# Side-chain swaps in a nanobody against a GyrI-like protein

The target was a GyrI-like small molecule binding domain-containing protein from Chloroflexota, and the sequence used may represent just one domain of it.

Target sequence: MSQELPKEAMEVTYTTAEEMPQEIKNLIYEQWLPHALRGLLEGVRELPREYRDKVLKKMSRGCGVLGTPVVGVTPGMGLEAYKLHACDLQPPLGPRDIEQFGDVIQVDYHHPLDKDGKPVCHCPFVILGLIEPFPELCQCAANLGAEYIEVATGKPCHKVEVMASPHTTGDPYIRYLVYLKPPVSSNTRDE

The binder was a 125-residue nanobody (VHH). Residues are numbered sequentially along each chain, so the positions do not follow an antibody numbering scheme.

Starting nanobody: QVQLVESGGGSVQAGGSLRLSCAASGRTSSIILMAWFRQAPGKERENVAVINKKGDRTYYAESVKGRFTISRDNAKNTVYLQMNSLKPEDTAVYYCAAFTVEYRGNFIIGASDYWGQGTQVTVSS

Folding the sequences together gives this model.
Amino acid sequence: MSQELPKEAMEVTYTTAEEMPQEIKNLIYEQWLPHALRGLLEGVRELPREYRDKVLKKMSRGCGVLGTPVVGVTPGMGLEAYKLHACDLQPPLGPRDIEQFGDVIQVDYHHPLDKDGKPVCHCPFVILGLIEPFPELCQCAANLGAEYIEVATGKPCHKVEVMASPHTTGDPYIRYLVYLKPPVSSNTRDE
Amino acid sequence: QVQLVESGGGSVQAGGSLRLSCAASGRTSSIILMAWFRQAPGKERENVAVINKKGDRTYYAESVKGRFTISRDNAKNTVYLQMNSLKPEDTAVYYCAAFTVEYRGNFIIGASDYWGQGTQVTVSS
């Protein structure tokens, strides 16, 4: 018996998604896209920090399109309603403990633990086996968490800083600070 | 889809009490939180109190802590706001809100909010 590429795949021509056979679409979604995405994410890890952080921020905006309805936050919900919902989030999502200190919101996102007591990264790319976890994913997760707060409050988040994570400090949670206002300027004459 | 009907608003002298009720109907099993908001003329709507589905976690705005109590009766799908020691600053239209999620298995696949028509509370000096 000889092995060769399927003749049908080699002979199929199409210029639109509508013309594409369903089995080819399935191959693209199930095989091609996951492998291409793995390569892209591995490339992102190899970027210098400033470019990597920029790419991860844009990626978190894309993730937020699905993430906001999936986490159960609605526009205008308000921070306090979101806090009560978020602290009760069940697996596969992790609960968030949220406290506000003036114009700064502290969030602790609690990863589920495996049987050995180690945090499990819930990034879909890690769960699907496309990449191994790496520290910069915690910043990506924090950026996405700040987007949930933007949806709940209707106010833009100015800055997001990761203070603790499983990959940087060894804590079983990601602690990040969300800044609601830019730094206070001592000079306001140009108003 | 969820429908909310508030009742119990009215006029009262400062220092008095009122009890608001909000009855939920429709797809009430999807409700994860219920809340009271209020809006005075010319002001932004503000959160007054929130209660989770189980009824064991609550939040109160600082301006109403110790005076207002949110509670719920899950058998009746009704949430209450007991308002004591009322002040003229409590004058507003009070809105009931319900926040819902839809599940597929253990995953949230959607979230929505629903609002009542509002009930007027007027506290005179």
């Amino acid at each position: 018996m000889s092995q060769e590429l399927p003749k049908e795949a080699m002979e199929v021509t199409y210029t639109t998604a509508e013309e594409m056979p369903q089995e080819i679409k399935n191959l693209i979604y199930e095989q091609w896209l996951p492998h291409a995405l793995r390569g892209l994410l591995e490339g992102v890890r190899e970027l210098p920090r400033e470019y990597r952080d920029k790419v991860l921020k844009k990626m978190s905006r894309g993730c937020g399109v699905l993430g906001t309805p999936v986490v159960g936050v609605t526009p205008g919900m308000g921070l306090e309603a979101y806090k009560l919902h978020a602290c009760d989030l069940q697996p596969p999502l992790g609960p968030r403990d949220i406290e506000q200190f003036g114009d700064v919101i502290q969030v602790d996102y609690h990863h589920p633990l495996d049987k050995d007591g180690k945090p499990v990264c819930h990034c879909p790319f890690v769960i699907l086996g496309l990449i191994e976890p790496f520290p910069e994913l915690c910043q990506c997760a924090a950026n996405l968490g700040a987007e949930y707060i933007e949806v709940a409050t209707g106010k833009p988040c100015h800055k997001v800083e990761v203070m603790a994570s499983p990959h940087t400090t060894g804590d079983p949670y990601i602690r990040y600070l969300v800044y609601l206002k830019p730094p206070v300027s001592s000079n306001t004459r140009d108003e | 889809q969820v429908q909310l009907v508030e009742s119990g608003g009215g006029s009262v002298q400062a220092g008095g009490s009122l009890r608001l009720s909000c009855a939920a109907s429709g797809r009430t099993s999807s409700i994860i939180l219920m809340a009271w908001f209020r809006q005075a003329p010319g002001k932004e709507r503000e959160n007054v109190a929130v209660i989770n589905k189980k009824g064991d976690r609550t939040y109160y705005a600082e301006s109403v802590k110790g005076r207002f109590t949110i509670s719920r009766d899950n058998a009746k799908n009704t949430v209450y706001l007991q308002m004591n020691s009322l002040k003229p600053e409590d004058t507003a239209v009070y809105y009931c809100a319900a926040f819902t999620v839809e599940y597929r298995g253990n995953f949230i696949i959607g979230a929505s909010d629903y609002w009542g028509q509002g009930t007027q509370v007027t506290v005179s000096s």

The site on the target included the helical residues P69 to V71, E80, A81, L84, H85 and C87, along with loop residues such as G72, T74, M77, D88 and P92. Every structure and binding outcome described here came from computation, and none was measured. Each variant was built on the parent sequence, meaning the best design up to that point, and compared with it.

## The nonpolar contacts of CDR3 and CDR1

In our computational screen, F99->H was predicted to weaken binding. In the parent sequence, F99 of the binder's CDR3 rested against the target's M77, whereas the histidine variant could not be placed reliably on the target. Methionine's flexible, nonpolar side chain is a good partner for a phenyl ring. Histidine is smaller and more polar, so it probably made a poorer match, and F99 stayed.

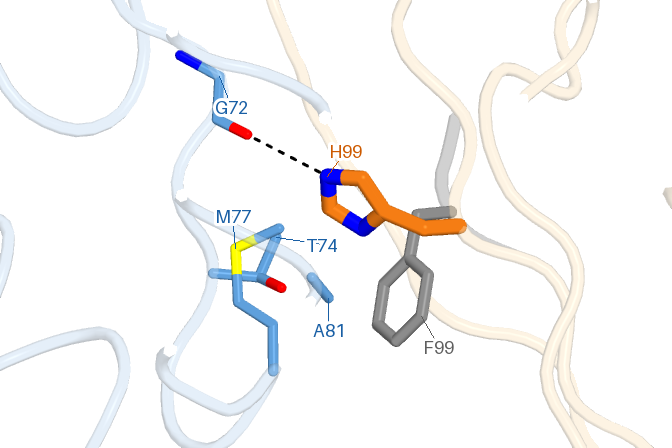
F99->H near the target's G72, T74, M77 and A81, with the old side chain in gray, the new one in orange and target residues in blue. Here and below, any dashes link polar atoms that lie close in one sampled model; the text follows the consensus of the predictions, so the two can differ.

Per the model, I108->L probably lowered affinity by a wide margin. I108, also in CDR3, lay against the target's V70, and with leucine there was no trustworthy binding arrangement. The two residues are equal in size and similar in hydrophobicity, but isoleucine branches at the beta carbon and leucine one atom further out. That suggested a position sensitive to shape, either in its fit to V70 or in its support of the loop.

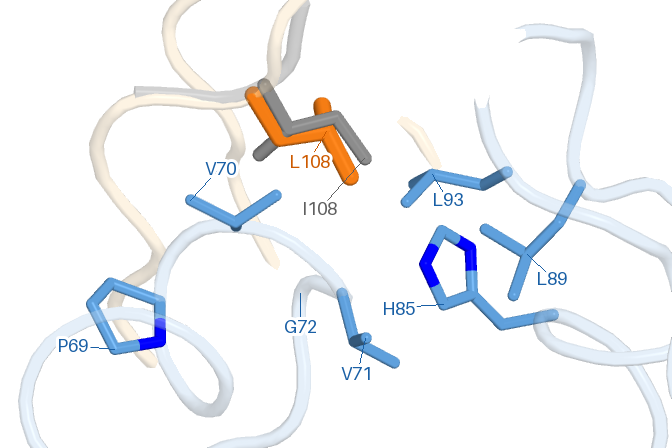
I108->L with the target's P69 to G72, H85, L89 and L93.

Under the A111->R variant, interaction with the target was predicted to be strongly disfavoured. The CDR3 alanine had sat against the target's G72, and the model could not settle on a complex with arginine in its place. Glycine has no side chain, so a residue touching it comes close to the target's backbone. A methyl group can fit such a spot, while a long, charged arginine likely could not.

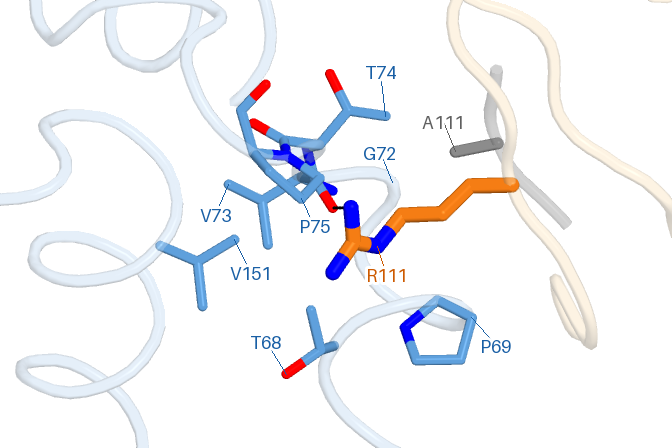
A111->R with the target's T68, P69, G72 to P75 and V151.

Introduced into CDR1, L33->S was a major setback for predicted binding. Leucine had covered the target's A81, and the serine variant gave no dependable complex. Serine is short and polar, so the swap plausibly removed nonpolar packing while offering a hydroxyl that alanine's methyl group could not use. The starting design remained the parent sequence.

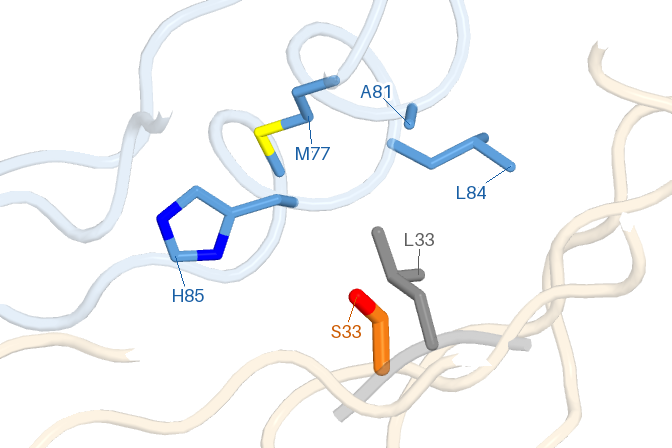
L33->S with the target's M77, A81, L84 and H85.

## CDR2 opposite the target's D88

With the R57->K mutant, predicted binding was roughly preserved. The binder's R57 had formed a salt bridge with the target's D88 and leaned on L84 and C87. Lysine kept the salt bridge and the C87 contact but lost the one with L84. A positive charge on a long, flexible chain seemed to be the main requirement. With no clear gain, the swap was not carried forward.

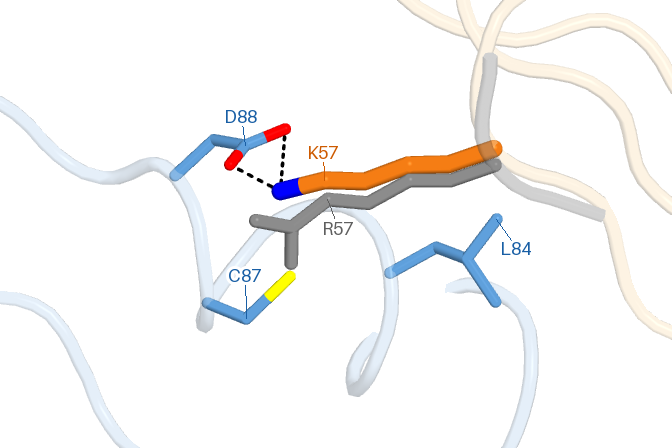
R57->K with the target's L84, C87 and D88.

In the screen, R57->Y was predicted to weaken binding sharply. The model found no convincing placement for this variant, and neutral tyrosine could not have reproduced arginine's salt bridge to the target's D88. Taken with the lysine result, this pointed to charge as the important feature, although the rigid ring may also have fitted badly. R57 was retained.

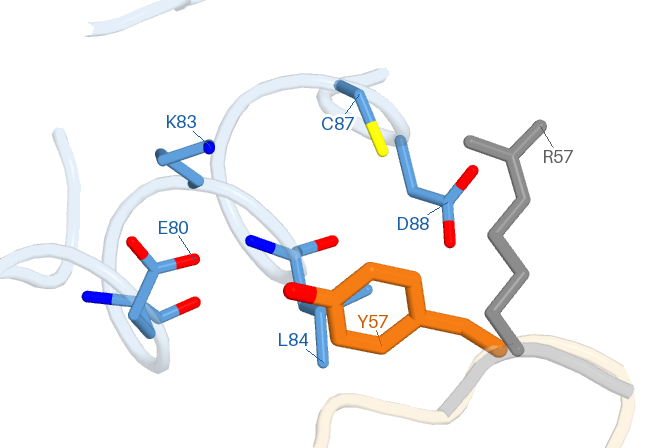
R57->Y laid onto the earlier design's pose, with the target's E80, K83, L84, C87 and D88.

## CDR3 against the target's V70 and G72

According to the model, I108->F probably reduced affinity a great deal. Isoleucine's contact with the target's V70 gave way to an uncertain binding arrangement, as it had with leucine. Since both an isomer and a larger aromatic residue fared badly, hydrophobicity alone was apparently not enough. The compact, beta-branched shape of isoleucine was the likelier requirement.

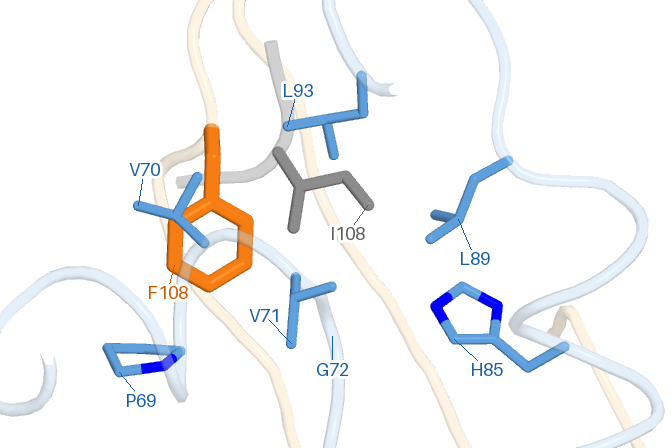
I108->F laid onto the earlier design's pose, with the target's P69 to G72, H85, L89 and L93.

Under A111->N, the modelled interaction was heavily disfavoured. Alanine's close approach to the target's G72 was again replaced by a complex too uncertain to interpret. Asparagine is neutral and much shorter than arginine, so positive charge could not explain both results. Both residues are larger and more polar than alanine, and either property could have been the problem. The parent sequence was still unchanged.

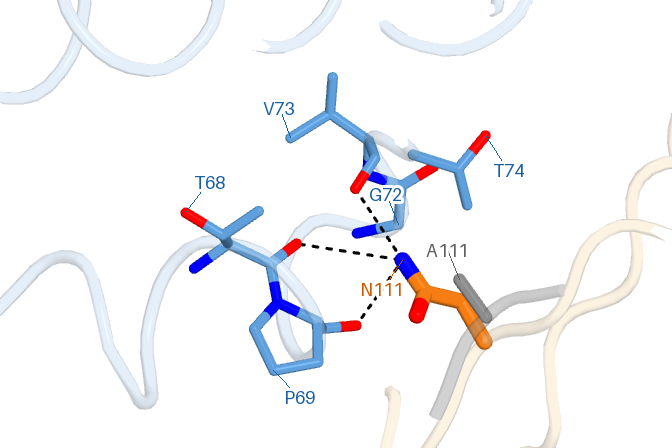
A111->N with the target's T68, P69 and G72 to T74.

## Around the target's L84 and H85

Introduced into CDR2, T58->I was an improvement for predicted binding. Threonine had only grazed the target's L84, and isoleucine did the same, so its own contacts did not explain the gain. Next door, however, the binder's R57 now packed against D88, its salt-bridge partner on the target. Isoleucine keeps threonine's beta branch and may have helped position that neighbour. This variant became the parent sequence.

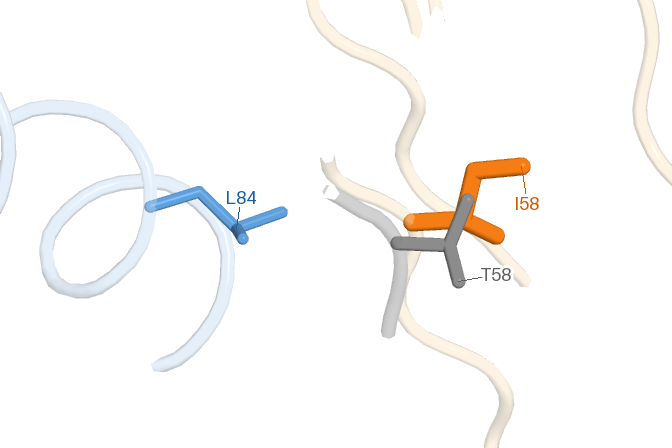
T58->I beside the target's L84.

For the V101->Y mutant, predicted binding was greatly diminished. V101 in CDR3 had made only glancing contact with the target's G72 and H85, yet the tyrosine variant had no reliable bound arrangement. A light contact does not necessarily mean there is spare room, and the large ring may have crowded the target or the binder's own loop. Valine stayed.

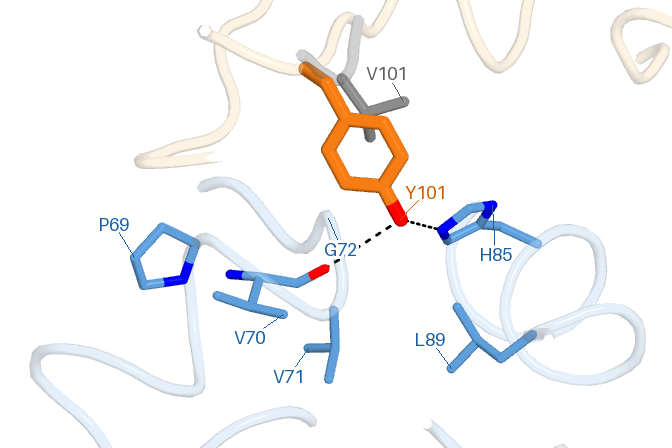
V101->Y with the target's P69 to G72, H85 and L89.

The screen predicted that I32->L would weaken binding. This CDR1 position lay against the target's H85 with either residue, so the contacts gave no clear reason for the drop. Leucine changed the branching without adding any new way to interact with histidine, and it may simply have fitted less well. The swap was dropped.

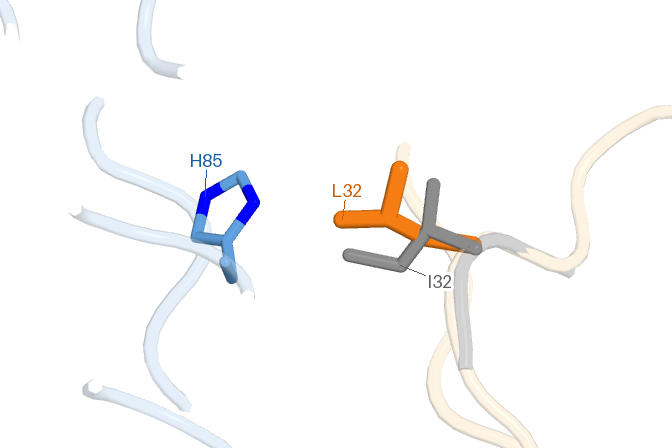
I32->L beside the target's H85.

Per the model, Y59->D probably lowered affinity. The CDR2 tyrosine had packed against the target's E80. Aspartate touched both E80 and L84, while the binder's F99 lost a contact it had been making with the target's A81. Replacing a broad ring with a negative charge beside a glutamate likely introduced repulsion, which the extra L84 contact did not offset. Y59 was kept.

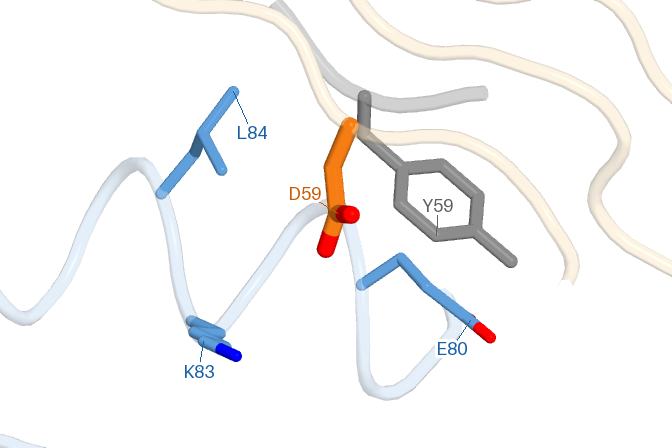
Y59->D with the target's E80, K83 and L84.

Under the V101->T variant, interaction with the target was expected to be disfavoured. Valine had brushed the target's G72 and H85, while threonine reached only H85. The two have nearly the same shape, with a hydroxyl in place of one methyl group. Together with the tyrosine result, this suggested that the position preferred a small, wholly nonpolar side chain. The parent sequence still carried only T58->I.

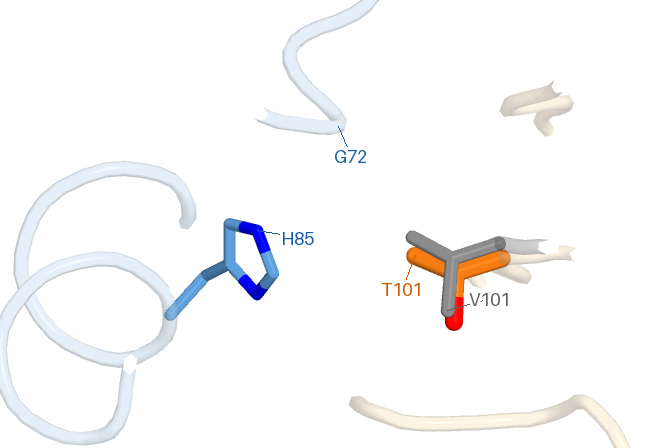
V101->T with the target's G72 and H85.

## CDR3 and CDR1 at the target's loops

Introduced into CDR3, F107->Y was a step forward for predicted binding. Both rings lay against the target's P92, a common pairing of an aromatic face with proline. The new hydroxyl had no identified hydrogen bond to the target, but elsewhere the binder's Y59 picked up a contact with the target's L84. A small shift in how the nanobody sat may have helped, though the cause was unclear. The swap joined T58->I in the parent sequence.

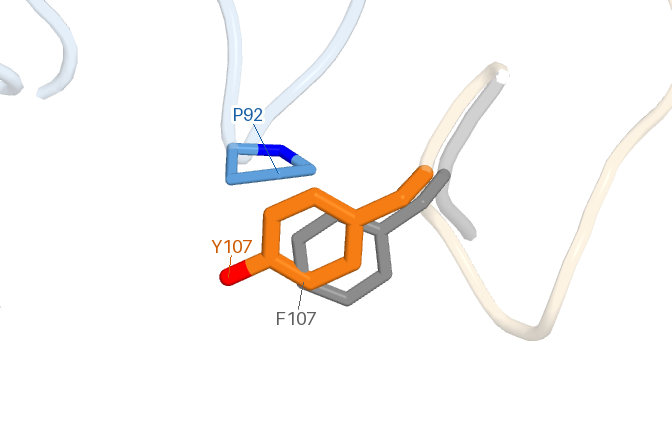
F107->Y beside the target's P92.

With the double mutant I32->R + D113->G, predicted binding was enhanced. In CDR1, isoleucine had simply rested on the target's H85. Arginine kept that packing, hydrogen bonded to both the side chain and the backbone of H85, and formed a salt bridge with the target's D88. The binder's L33 also gained a contact with H85.

In CDR3, D113 had hydrogen bonded to the target's T74 and the backbone of G76, whereas glycine only skimmed T74. Arginine's new polar contacts offered a plausible reason for the gain, but neither swap was tested alone, so glycine could have helped, hurt or made no difference. Both were carried forward.

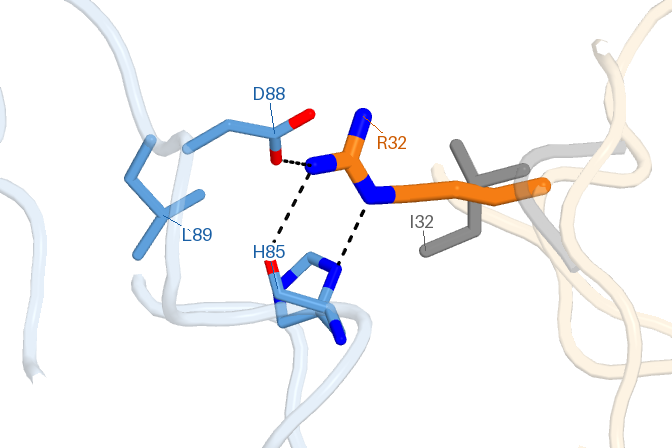
I32->R with the target's H85, D88 and L89.

## What this target wants from a binder

The best design carried I32->R + T58->I + F107->Y + D113->G. It was predicted to bind far better than the starting nanobody, although confidence in its modelled interface was only moderate.

Final nanobody: QVQLVESGGGSVQAGGSLRLSCAASGRTSSIRLMAWFRQAPGKERENVAVINKKGDRIYYAESVKGRFTISRDNAKNTVYLQMNSLKPEDTAVYYCAAFTVEYRGNYIIGASGYWGQGTQVTVSS

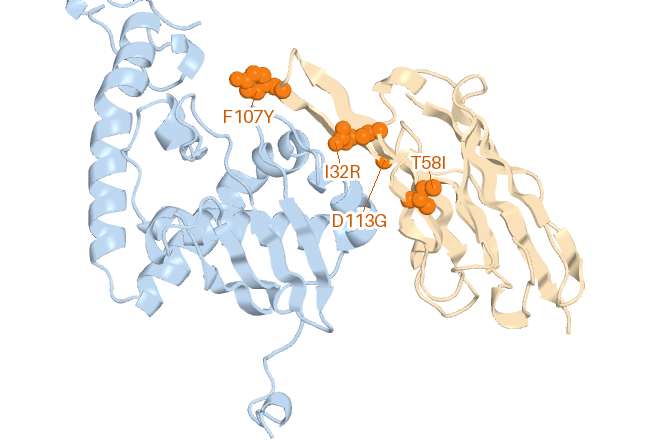
The whole final complex, with the target in pale blue, the binder in pale orange and the side chains that differ from the start as orange spheres.

The predictions favoured a closely fitting nonpolar core. In the final model, the binder's L33 covered the target's A81 and H85, and F99 met M77 and A81. The binder's V50, never varied, lay against A81 and L84. In CDR3, the preferred residues were beta-branched isoleucine at 108 against the target's V70, G72 and L93, a small alanine at 111 against G72, and valine at 101.

Around that core, the predictions favoured positive charge facing the target's D88, from arginine or lysine at binder position 57 and, as part of a pair with G113, arginine at 32. Tyrosine suited position 59 beside the target's E80 and position 107 over P92, and isoleucine was preferred to threonine at 58.

The changes to avoid, according to the model, were polar replacements at binder positions 33, 99 and 101, larger side chains at 101 and 111, an acid facing the target's E80, and an uncharged ring at 57. Even isoleucine-to-leucine swaps lowered predicted binding at both 32 and 108, so similar chemistry was no guarantee of a similar fit.